Q: What chemical problem does this site pose?

A: The target, DNA mimic protein DMP19 C-terminal domain-containing protein from Gammaproteobacteria, offers a mostly helical surface where aromatic and aliphatic side chains lie among acids and bases. A binder has to cover the greasy parts without stranding the charges. All structures and outcomes here are computed, with no affinity measurements behind them.

Q: The starting sequences are these.

Target: MTDRLPCRACGHLILPTTAARNDGLCMPCKGGYRQNIEDGKRFHAERRRYLASPQALYWSALVNRVYDGREGFAGLSPAERSYYAVSVLSGEVHNGGFDQYFGNSSGDQYQAARAGLRELEAEDALALLERAAALLFGDGPVPVSQAERQLRMPTWADEPDRDCEAALDALDTRFYALADALGERLLAHARHHALFALDEPDEA

Nanobody binder: QVQLVESGGGLVQPGRSLRLSCAASGYGKIFLLMAWYRQAPGKQRELVASIFLFRFIEYADSVKGRFTISRDNGKNTVYLQMNSLKPEDTAVYYCNVDDTDYWGQGTQVTVSS

A model of the two together, with the target as the first chain:
């Protein structure tokens, strides 16, 4: 059996033939991608820790009840509906703006998001949501169907209305400034209704 | 079983943008964790970004600030917006769901002047 040799940069054991061809380096060190491999390992570990938290377990169960549960969203309690709808709104807008929220399937629950924001007394966020809806759909009702919303929304790639795009971006920016306060209101709501355990290993 | 179909790749100049899409199907109605990986020639597949139901979003250090992962749960689709592309981003990009061993054919991204 041929003894393996340590890579002269990272110490991983390699075959003598690899060392001879690579000036004593393993392939990841020779190719300059060793750090990418180590970044991936750390990234996976951090992900696994988060996914085991009470908040993440509750969230995954709640979303599964909406999509895979027999009654769907209607089967949630009022407190659960508010937590779900506001959390989805906040996540979508923080990720890709009000354009993403209304363009995605998430916009199907616009009315539940409005009701949830009222319950949380998040009046500034509610005003921004309603202004974004008015900007995209006018004074009429927001279409419940994702397909209808997408047909009525501007296509930003074709730049058909630069004033509308700029106004929507400004609403997004204002919503970003509310993210911490909205998160605190969601956490207070979850605590008040005992939605998940808050013994705080994951509150940092 | 899971089916994954990546699209949106292409050849672009440095500094340009691309948007990747991945349609996922199989199992129940929704995947909890969706991710993008990439693999350059002669290198190991590496995690680029992951998203857990819009709540927990992680990026590799090399793409933070340039790439944005997003998803549409109703379509079981995950996206990767890639801005300020660099030659080092050249790779085949793959999506993954729920850390399964299922992979699609991937979509090639080539960044070259």
């Amino acid at each position: 059996m041929t003894d393996r040799l340590p890579c002269r940069a990272c110490g991983h054991l390699i075959l003598p033939t690899t060392a001879a061809r690579n000036d004593g380096l393993c392939m990841p060190c020779k190719g300059g991608y060793r750090q990418n491999i180590e970044d991936g390992k750390r990234f996976h570990a951090e992900r696994r820790r988060y996914l085991a938290s009470p908040q993440a377990l509750y969230w995954s169960a709640l979303v599964n009840r909406v999509y895979d549960g027999r009654e769907g969203f209607a089967g949630l309690s009022p407190a659960e509906r508010s937590y779900y709808a506001v959390s989805v709104l906040s996540g979508e807008v923080h990720n890709g703006g009000f354009d993403q929220y209304f363009g995605n399937s998430s916009g199907d629950q616009y009315q539940a998001a409005r009701a949830g924001l009222r319950e949380l007394e998040a009046e500034d966020a509610l005003a921004l949501l309603e202004r974004a809806a008015a900007l995209l759909f006018g004074d009429g009702p927001v279409p419940v169907s994702q397909a209808e919303r997408q047909l009525r929304m501007p296509t930003w790639a074709d730049e058909p209305d630069r004033d509308c795009e700029a106004a929507l971006d400004a609403l997004d920016t204002r919503f970003y400034a509310l993210a911490d306060a909205l998160g605190e209101r969601l956490l207070a709501h979850a605590r008040h209704h005992a939605l998940f355990a808050l013994d705080e290993p994951d509150e940092a | 079983q899971v089916q994954l179909v990546e699209s949106g790749g292409g050849l672009v100049q440095p500094g340009r943008s691309l948007r990747l899409s991945c349609a996922a199907s199989g199992y129940g109605k929704i995947f909890l964790l969706m991710a993008w990986y990439r693999q350059a020639p002669g290198k190991q597949r590496e995690l680029v970004a992951s998203i857990f139901l819009f709540r927990f979003i992680e990026y590799a250090d090399s793409v933070k600030g340039r790439f944005t992962i997003s998803r549409d749960n109703g379509k079981n689709t995950v996206y990767l917006q890639m801005n300020s592309l660099k030659p080092e981003d050249t790779a085949v990009y793959y999506c993954n769901v729920d850390d399964t061993d299922y992979w699609g054919q991937g979509t090639q991204v080539t960044v070259s002047s």

Numbering runs sequentially along each chain, not by an antibody scheme, and every swap is in the binder. What comes of glycine in place of Ser50, isoleucine in place of Leu53 and serine in place of Phe54?

A: The result is far inferior by the score to the starting design. These CDR2 residues originally lie against the target's Phe43, Trp59, Val63, Gly91 and Glu92, and the variant has no dependable pose. Lost nonpolar surface may be responsible, though no single swap can be blamed.

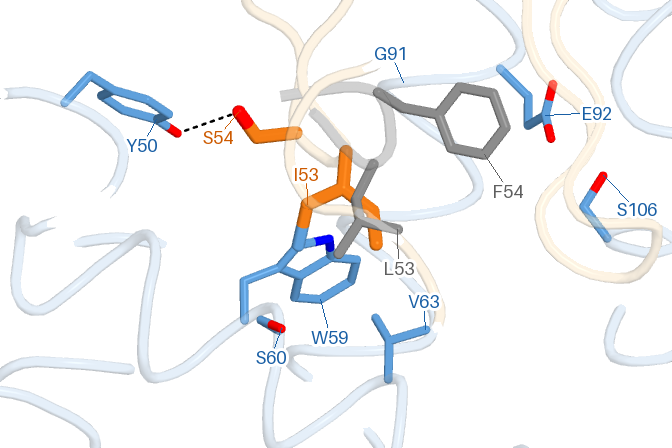
Serine at 54 and isoleucine at 53 near the target's Trp59, Val63 and Glu92, with old side chains gray, new ones orange and target residues blue. Here and below, any dashes link polar atoms that lie close in one sampled model; the description keeps to bonds found in a majority of the models.

Q: What about glutamate in place of Leu33, isoleucine in place of Phe52 and tyrosine in place of Asp99?

A: That is probably inferior. The salt bridge to the target's Arg47 passes from Asp99 in CDR3 to Glu33 in CDR1, while Tyr99 hydrogen bonds to that arginine. Ile52 covers less than the phenylalanine, losing the target's Tyr50 and Trp59, and the binder shifts.

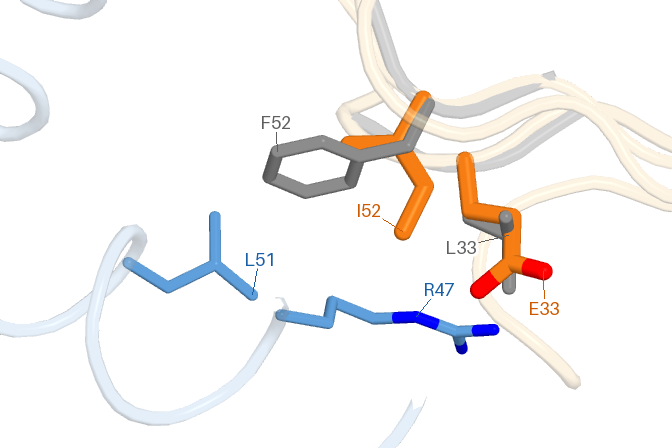
Isoleucine at 52 and glutamate at 33 near the target's Arg47 and Leu51, with the old binder laid onto the new pose.

Q: And proline in place of Leu53?

A: By the score it is far inferior. Leu53 rests against the target's Trp59 and Val63, and its backbone hydrogen bonds to Trp59. With proline, no convincing complex emerges. Its ring restricts the backbone, which this version of the loop may not accommodate.

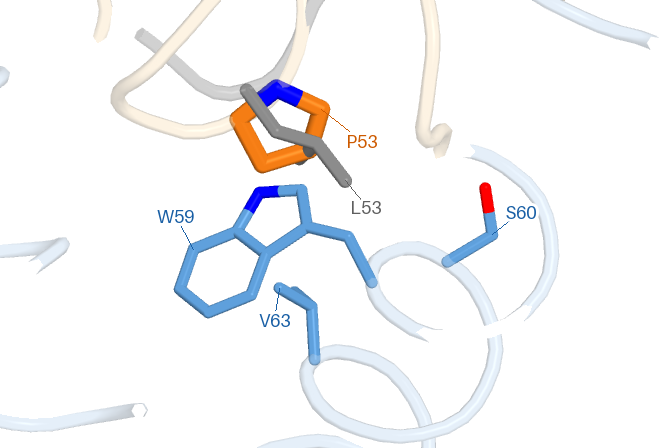
Proline at 53 with the target's Trp59, Ser60 and Val63.

Q: How do aspartate in place of Leu32, isoleucine in place of Leu53 and arginine in place of Tyr59 fare?

A: They give an inferior design. Asp32 turns a nonpolar contact with the target's Ser60 into a hydrogen bond, Ile53 keeps leucine's partners, and Arg59 finds no lasting one. Elsewhere, the binder's Phe56 loses the target's Tyr50. The new bond may not repay the cost of stripping water from a charge.

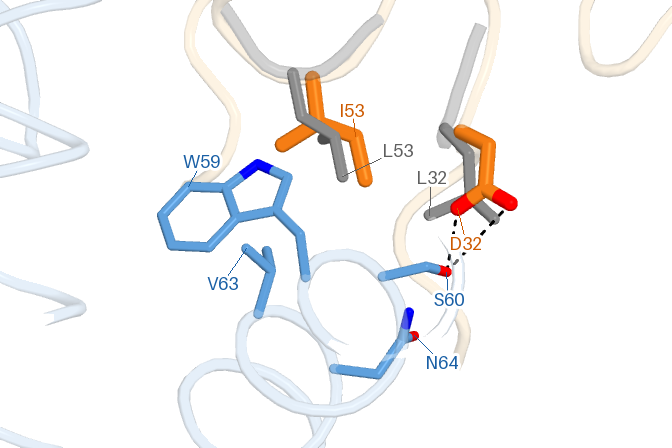
Isoleucine at 53 and aspartate at 32 beside the target's Trp59, Ser60 and Val63.

Q: What follows from valine in place of Ile30, alanine in place of Leu53 and leucine in place of Phe56?

A: A far inferior score follows, and the binder has no clear placement. All three side chains shrink, plausibly thinning the cover over the target's Val63, Tyr67, Trp59 and Tyr50.

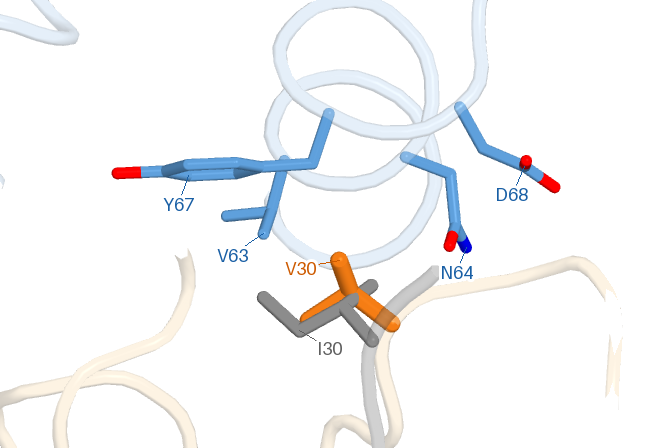
Valine at 30 near the target's Val63 and Tyr67.

Q: Take proline in place of Phe54, serine in place of Tyr59 and tyrosine in place of Asp99.

A: This step is far inferior, with no trustworthy pose. It removes a ring from the target's Gly91 and Glu92, another that grazes Phe43, and the acid paired with Arg47. Their separate costs are unknown.

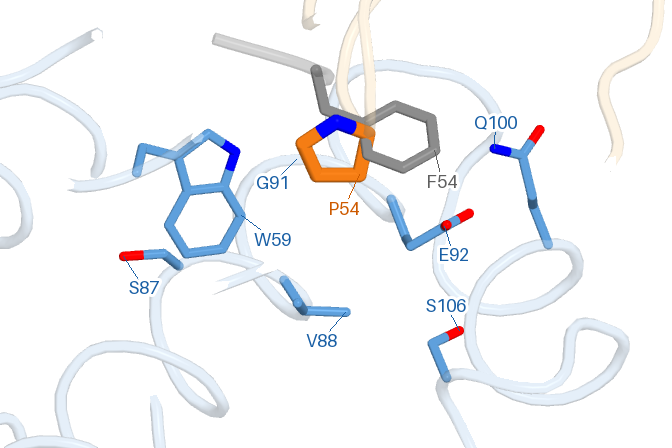
Proline at 54 near the target's Gly91 and Glu92.

Q: What does asparagine in place of Asp99 do alone?

A: It leaves the design far inferior by the score. Asparagine has nearly aspartate's shape but cannot form its salt bridge with the target's Arg47, and the pose becomes unreliable. An acid beside that arginine seems important, which may explain why the earlier variant with Glu33 keeps a pose without Asp99.

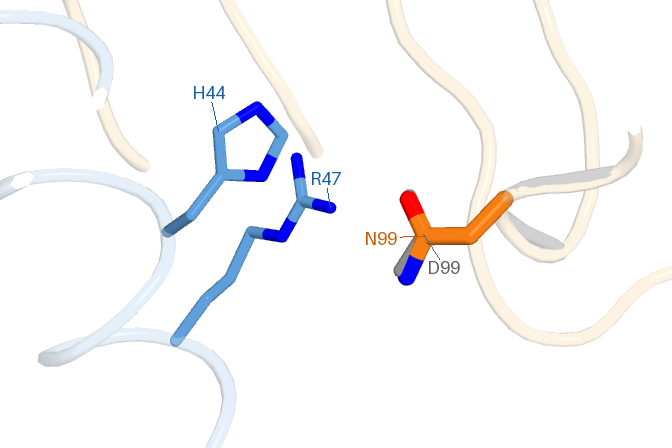
Asparagine at 99 near the target's His44 and Arg47, with the variant laid onto the earlier pose.

Q: And phenylalanine in place of Tyr59?

A: The score is about level, so the starting design stays. Tyrosine only brushes the target's Phe43, and phenylalanine makes no consistent contact. The binder shifts, gaining a hydrogen bond from its Glu58 to the target's His44 while losing some packing. The hydroxyl appears dispensable.

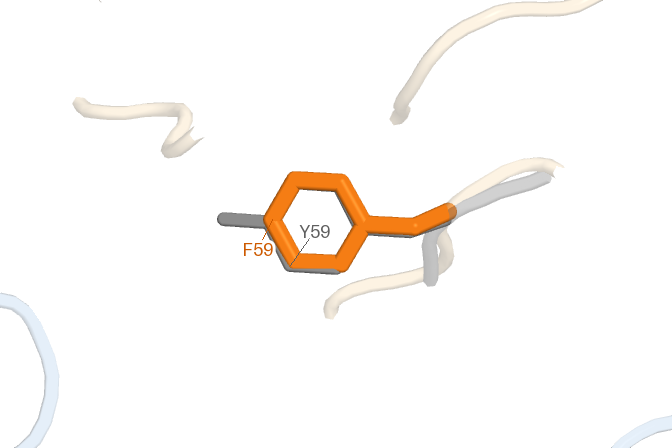
Phenylalanine at 59, with the old binder laid onto the new pose and no target residue close enough to draw.

Q: What of serine in place of Ile30, tyrosine in place of Leu32 and glutamate in place of Phe52?

A: The score marks them far inferior, and no credible arrangement remains. Ile30 originally meets the target's Val63 and Tyr67, Leu32 meets Ser60, and Phe52 spans Tyr50, Leu51 and Trp59. Putting polar groups on such greasy patches is a likely cost.

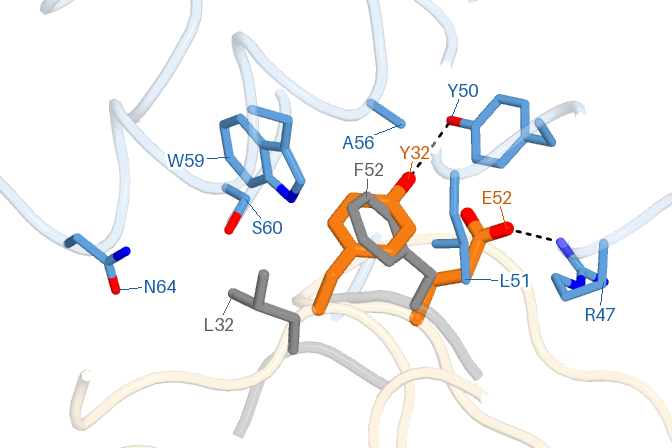
Glutamate at 52 and tyrosine at 32 near the target's Tyr50, Leu51, Trp59 and Ser60.

Q: How about glutamine in place of Glu58?

A: It is superior by the score and becomes the best design so far. Glu58, in CDR2, sits against the target's Phe43 but close to the like charge of the target's Glu46. Glutamine keeps the packing and hydrogen bonds to both that acid and the Phe43 backbone. A neutral amide of similar size apparently turns repulsion into attraction.

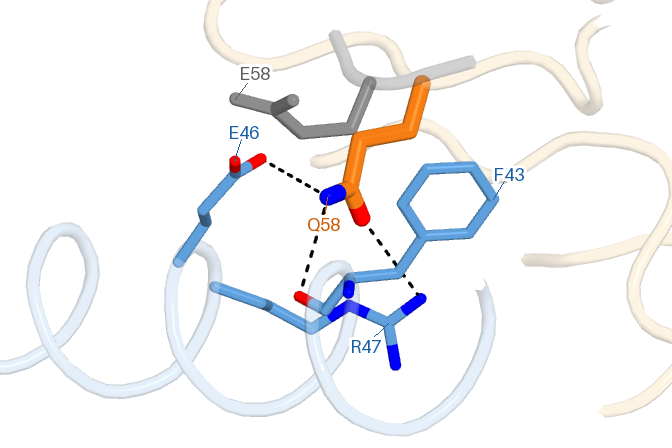
Glutamine at 58 with the target's Phe43, Glu46 and Arg47.

Q: With Gln58 kept, what about glutamine in place of Gly28, tyrosine in place of Leu33 and aspartate in place of Arg55?

A: They score about even with the best design so far and are not adopted. Gln28 hardly reaches the target's Asp68, and the new tyrosine leans on Arg47 as leucine does. Asp55 gives up hydrogen bonds to the target's Tyr83 and Ser87, while the binder's Phe54 gains Trp59 and Val88, perhaps compensating.

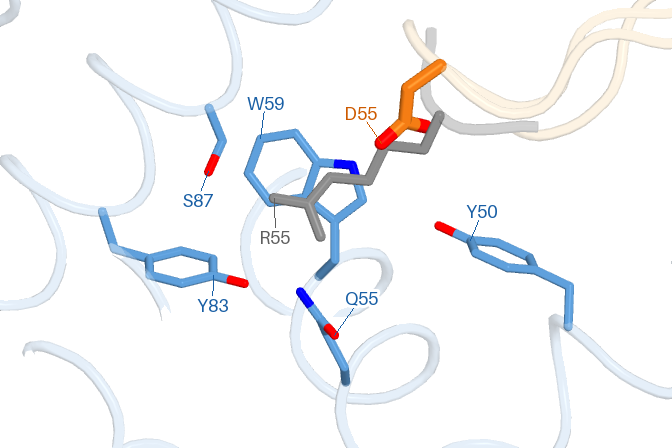
Aspartate at 55 near the target's Trp59, Tyr83 and Ser87.

Q: And tyrosine in place of Leu53, valine in place of Ile57 and asparagine in place of Asp99?

A: That combination is far inferior and has no well-defined pose. It again removes the acid facing the target's Arg47, which may suffice to explain the result. Little can be inferred about tyrosine by the target's Trp59 or valine by Asn95.

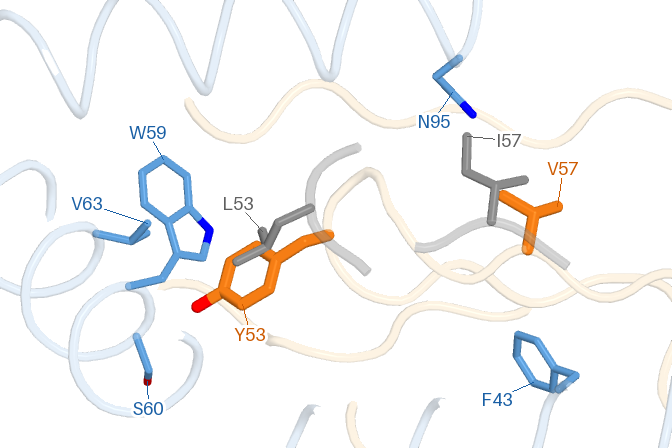
Tyrosine at 53 and valine at 57 near the target's Trp59, Val63 and Asn95.

Q: What happens with methionine in place of Ile30?

A: The design is inferior by the score. Methionine retains the target's Val63 and Tyr67 and adds a backbone hydrogen bond to Asp68, so the contacts do not explain the drop. Isoleucine's stiffer, branched shape may fit better.

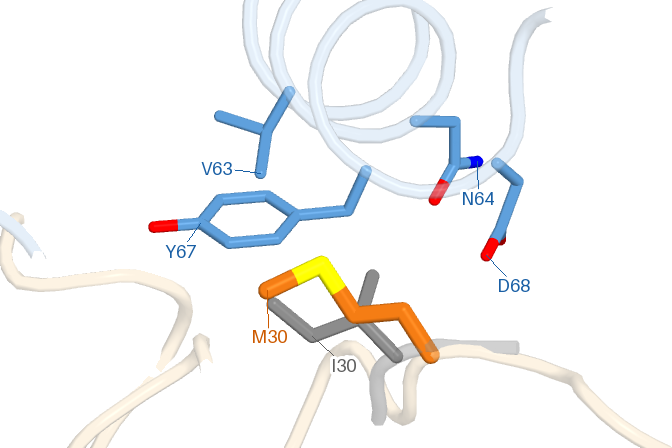
Methionine at 30 beside the target's Val63, Tyr67 and Asp68.

Q: Consider glutamate in place of Ile30, valine in place of Tyr59 and leucine in place of Asp99.

A: Far inferior is the verdict, with the binder's position uncertain. A charge replaces the hydrocarbon facing the target's Val63 and Tyr67, and a hydrocarbon replaces the charge facing Arg47. Either mismatch could matter more than losing tyrosine's light touch on Phe43.

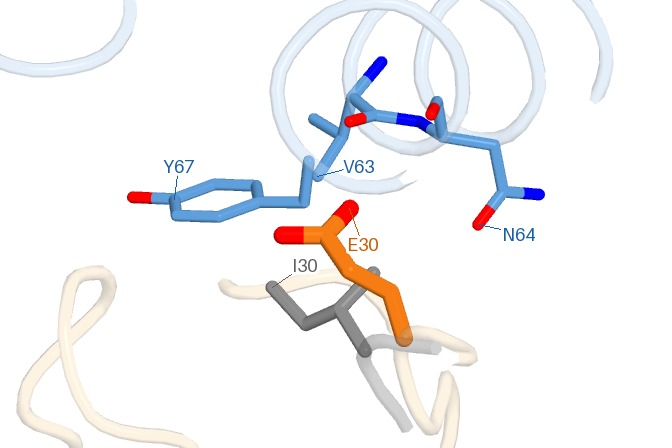
Glutamate at 30 near the target's Val63 and Tyr67, with the variant laid onto the earlier pose.

Q: What about glutamine in place of Leu32, asparagine in place of Phe54 and tyrosine in place of Arg55?

A: These are far inferior by the score. Gln32 hydrogen bonds to the target's Ser60 and Asn54 to Glu92, but the phenylalanine's packing against Gly91, Glu92 and Asn95 disappears. Tyr55 only skims Trp59 and Ser87, without arginine's hydrogen bonds. The new polar contacts seem a poor exchange.

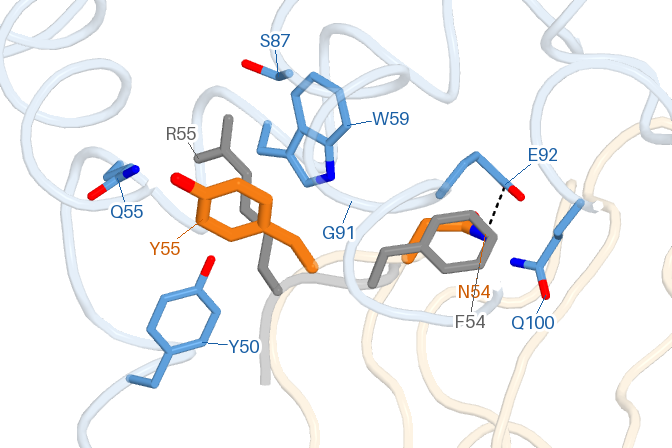
Tyrosine at 55 and asparagine at 54 near the target's Trp59, Ser87 and Glu92.

Q: And proline in place of Leu53, leucine in place of Phe54 and phenylalanine in place of Arg55?

A: Together they are superior, and all three enter the best design so far. Pro53 keeps the target's Val63, Leu54 lies against Trp59 and Ser87, and Phe55 takes over the Gly91, Glu92 and Asn95 patch from the old Phe54. Proline alone is far inferior in the starting design, so its effect seems to depend on its neighbours.

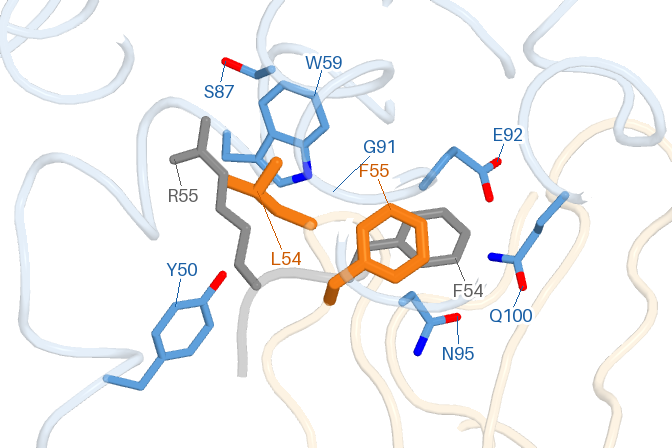
Phenylalanine at 55 and leucine at 54 among the target's Trp59, Ser87, Gly91 and Glu92.

Q: What comes of threonine in place of Gly28, leucine in place of Phe52 and tryptophan in place of Tyr59?

A: The score finds them superior, and they are carried forward. Thr28 in CDR1 hydrogen bonds to the target's Asp68, which glycine scarcely reaches, and the binder's Lys29 gains Tyr67 and Asp68. Leu52 preserves contact with the target's Arg47, Tyr50 and Leu51. The new tryptophan only grazes Arg42 and Phe43, losing a backbone hydrogen bond to Arg42. Firmer CDR1 contact may help, but no swap is isolated.

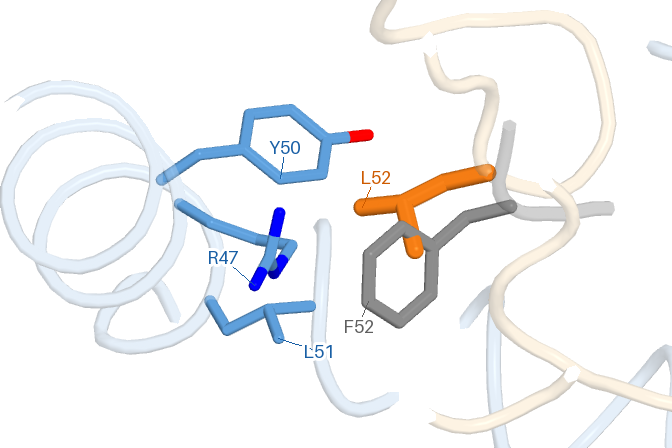
Leucine at 52 against the target's Arg47, Tyr50 and Leu51.

Q: Which design is best overall?

A: That one, which is far superior to the start by the score and has a confidently predicted interface. It carries Thr28, Leu52, Pro53, Leu54, Phe55, Gln58 and Trp59.

Final binder: QVQLVESGGGLVQPGRSLRLSCAASGYTKIFLLMAWYRQAPGKQRELVASILPLFFIQWADSVKGRFTISRDNGKNTVYLQMNSLKPEDTAVYYCNVDDTDYWGQGTQVTVSS

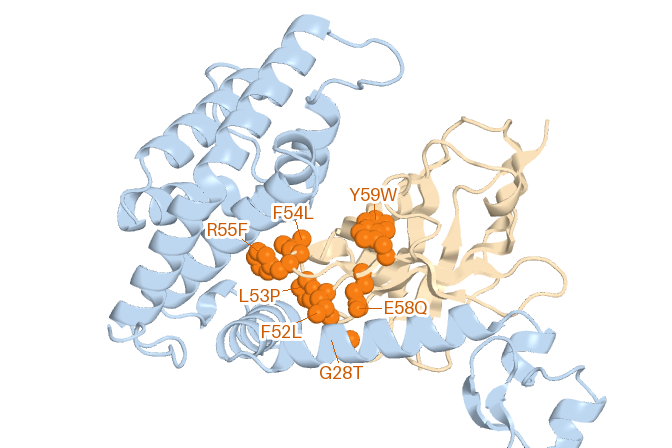
The whole final complex, with the target pale blue, the binder pale orange and side chains that differ from the start as orange spheres.

Q: What does this target want from a binder?

A: The predictions favor a nonpolar CDR2 stretch flanked by well-matched polar groups. Binder positions 52 to 56 cover the target's Tyr50, Leu51, Trp59, Val63, Val88 and Gly91, with leucine, proline, leucine and two phenylalanines working as a set. Isoleucine at 30 suits the target's Val63 and Tyr67, and threonine at 28 can reach Asp68.

The clearest single preferences are an acid at 99 for the target's Arg47 and a neutral amide at 58 beside the target's Glu46. Unchanged framework residues add a salt bridge from Asp61 to the target's Arg42 and hydrogen bonds to Asn95, Asn104, Ser105 and Gln146.

The predictions argue against leaving the target's Arg47 without an acid, facing its Glu46 with another acid, or placing proline at 53 without regard to the surrounding loop. Polar side chains at 30, 52 and 54 also look unfavorable, though that evidence comes only from combined swaps.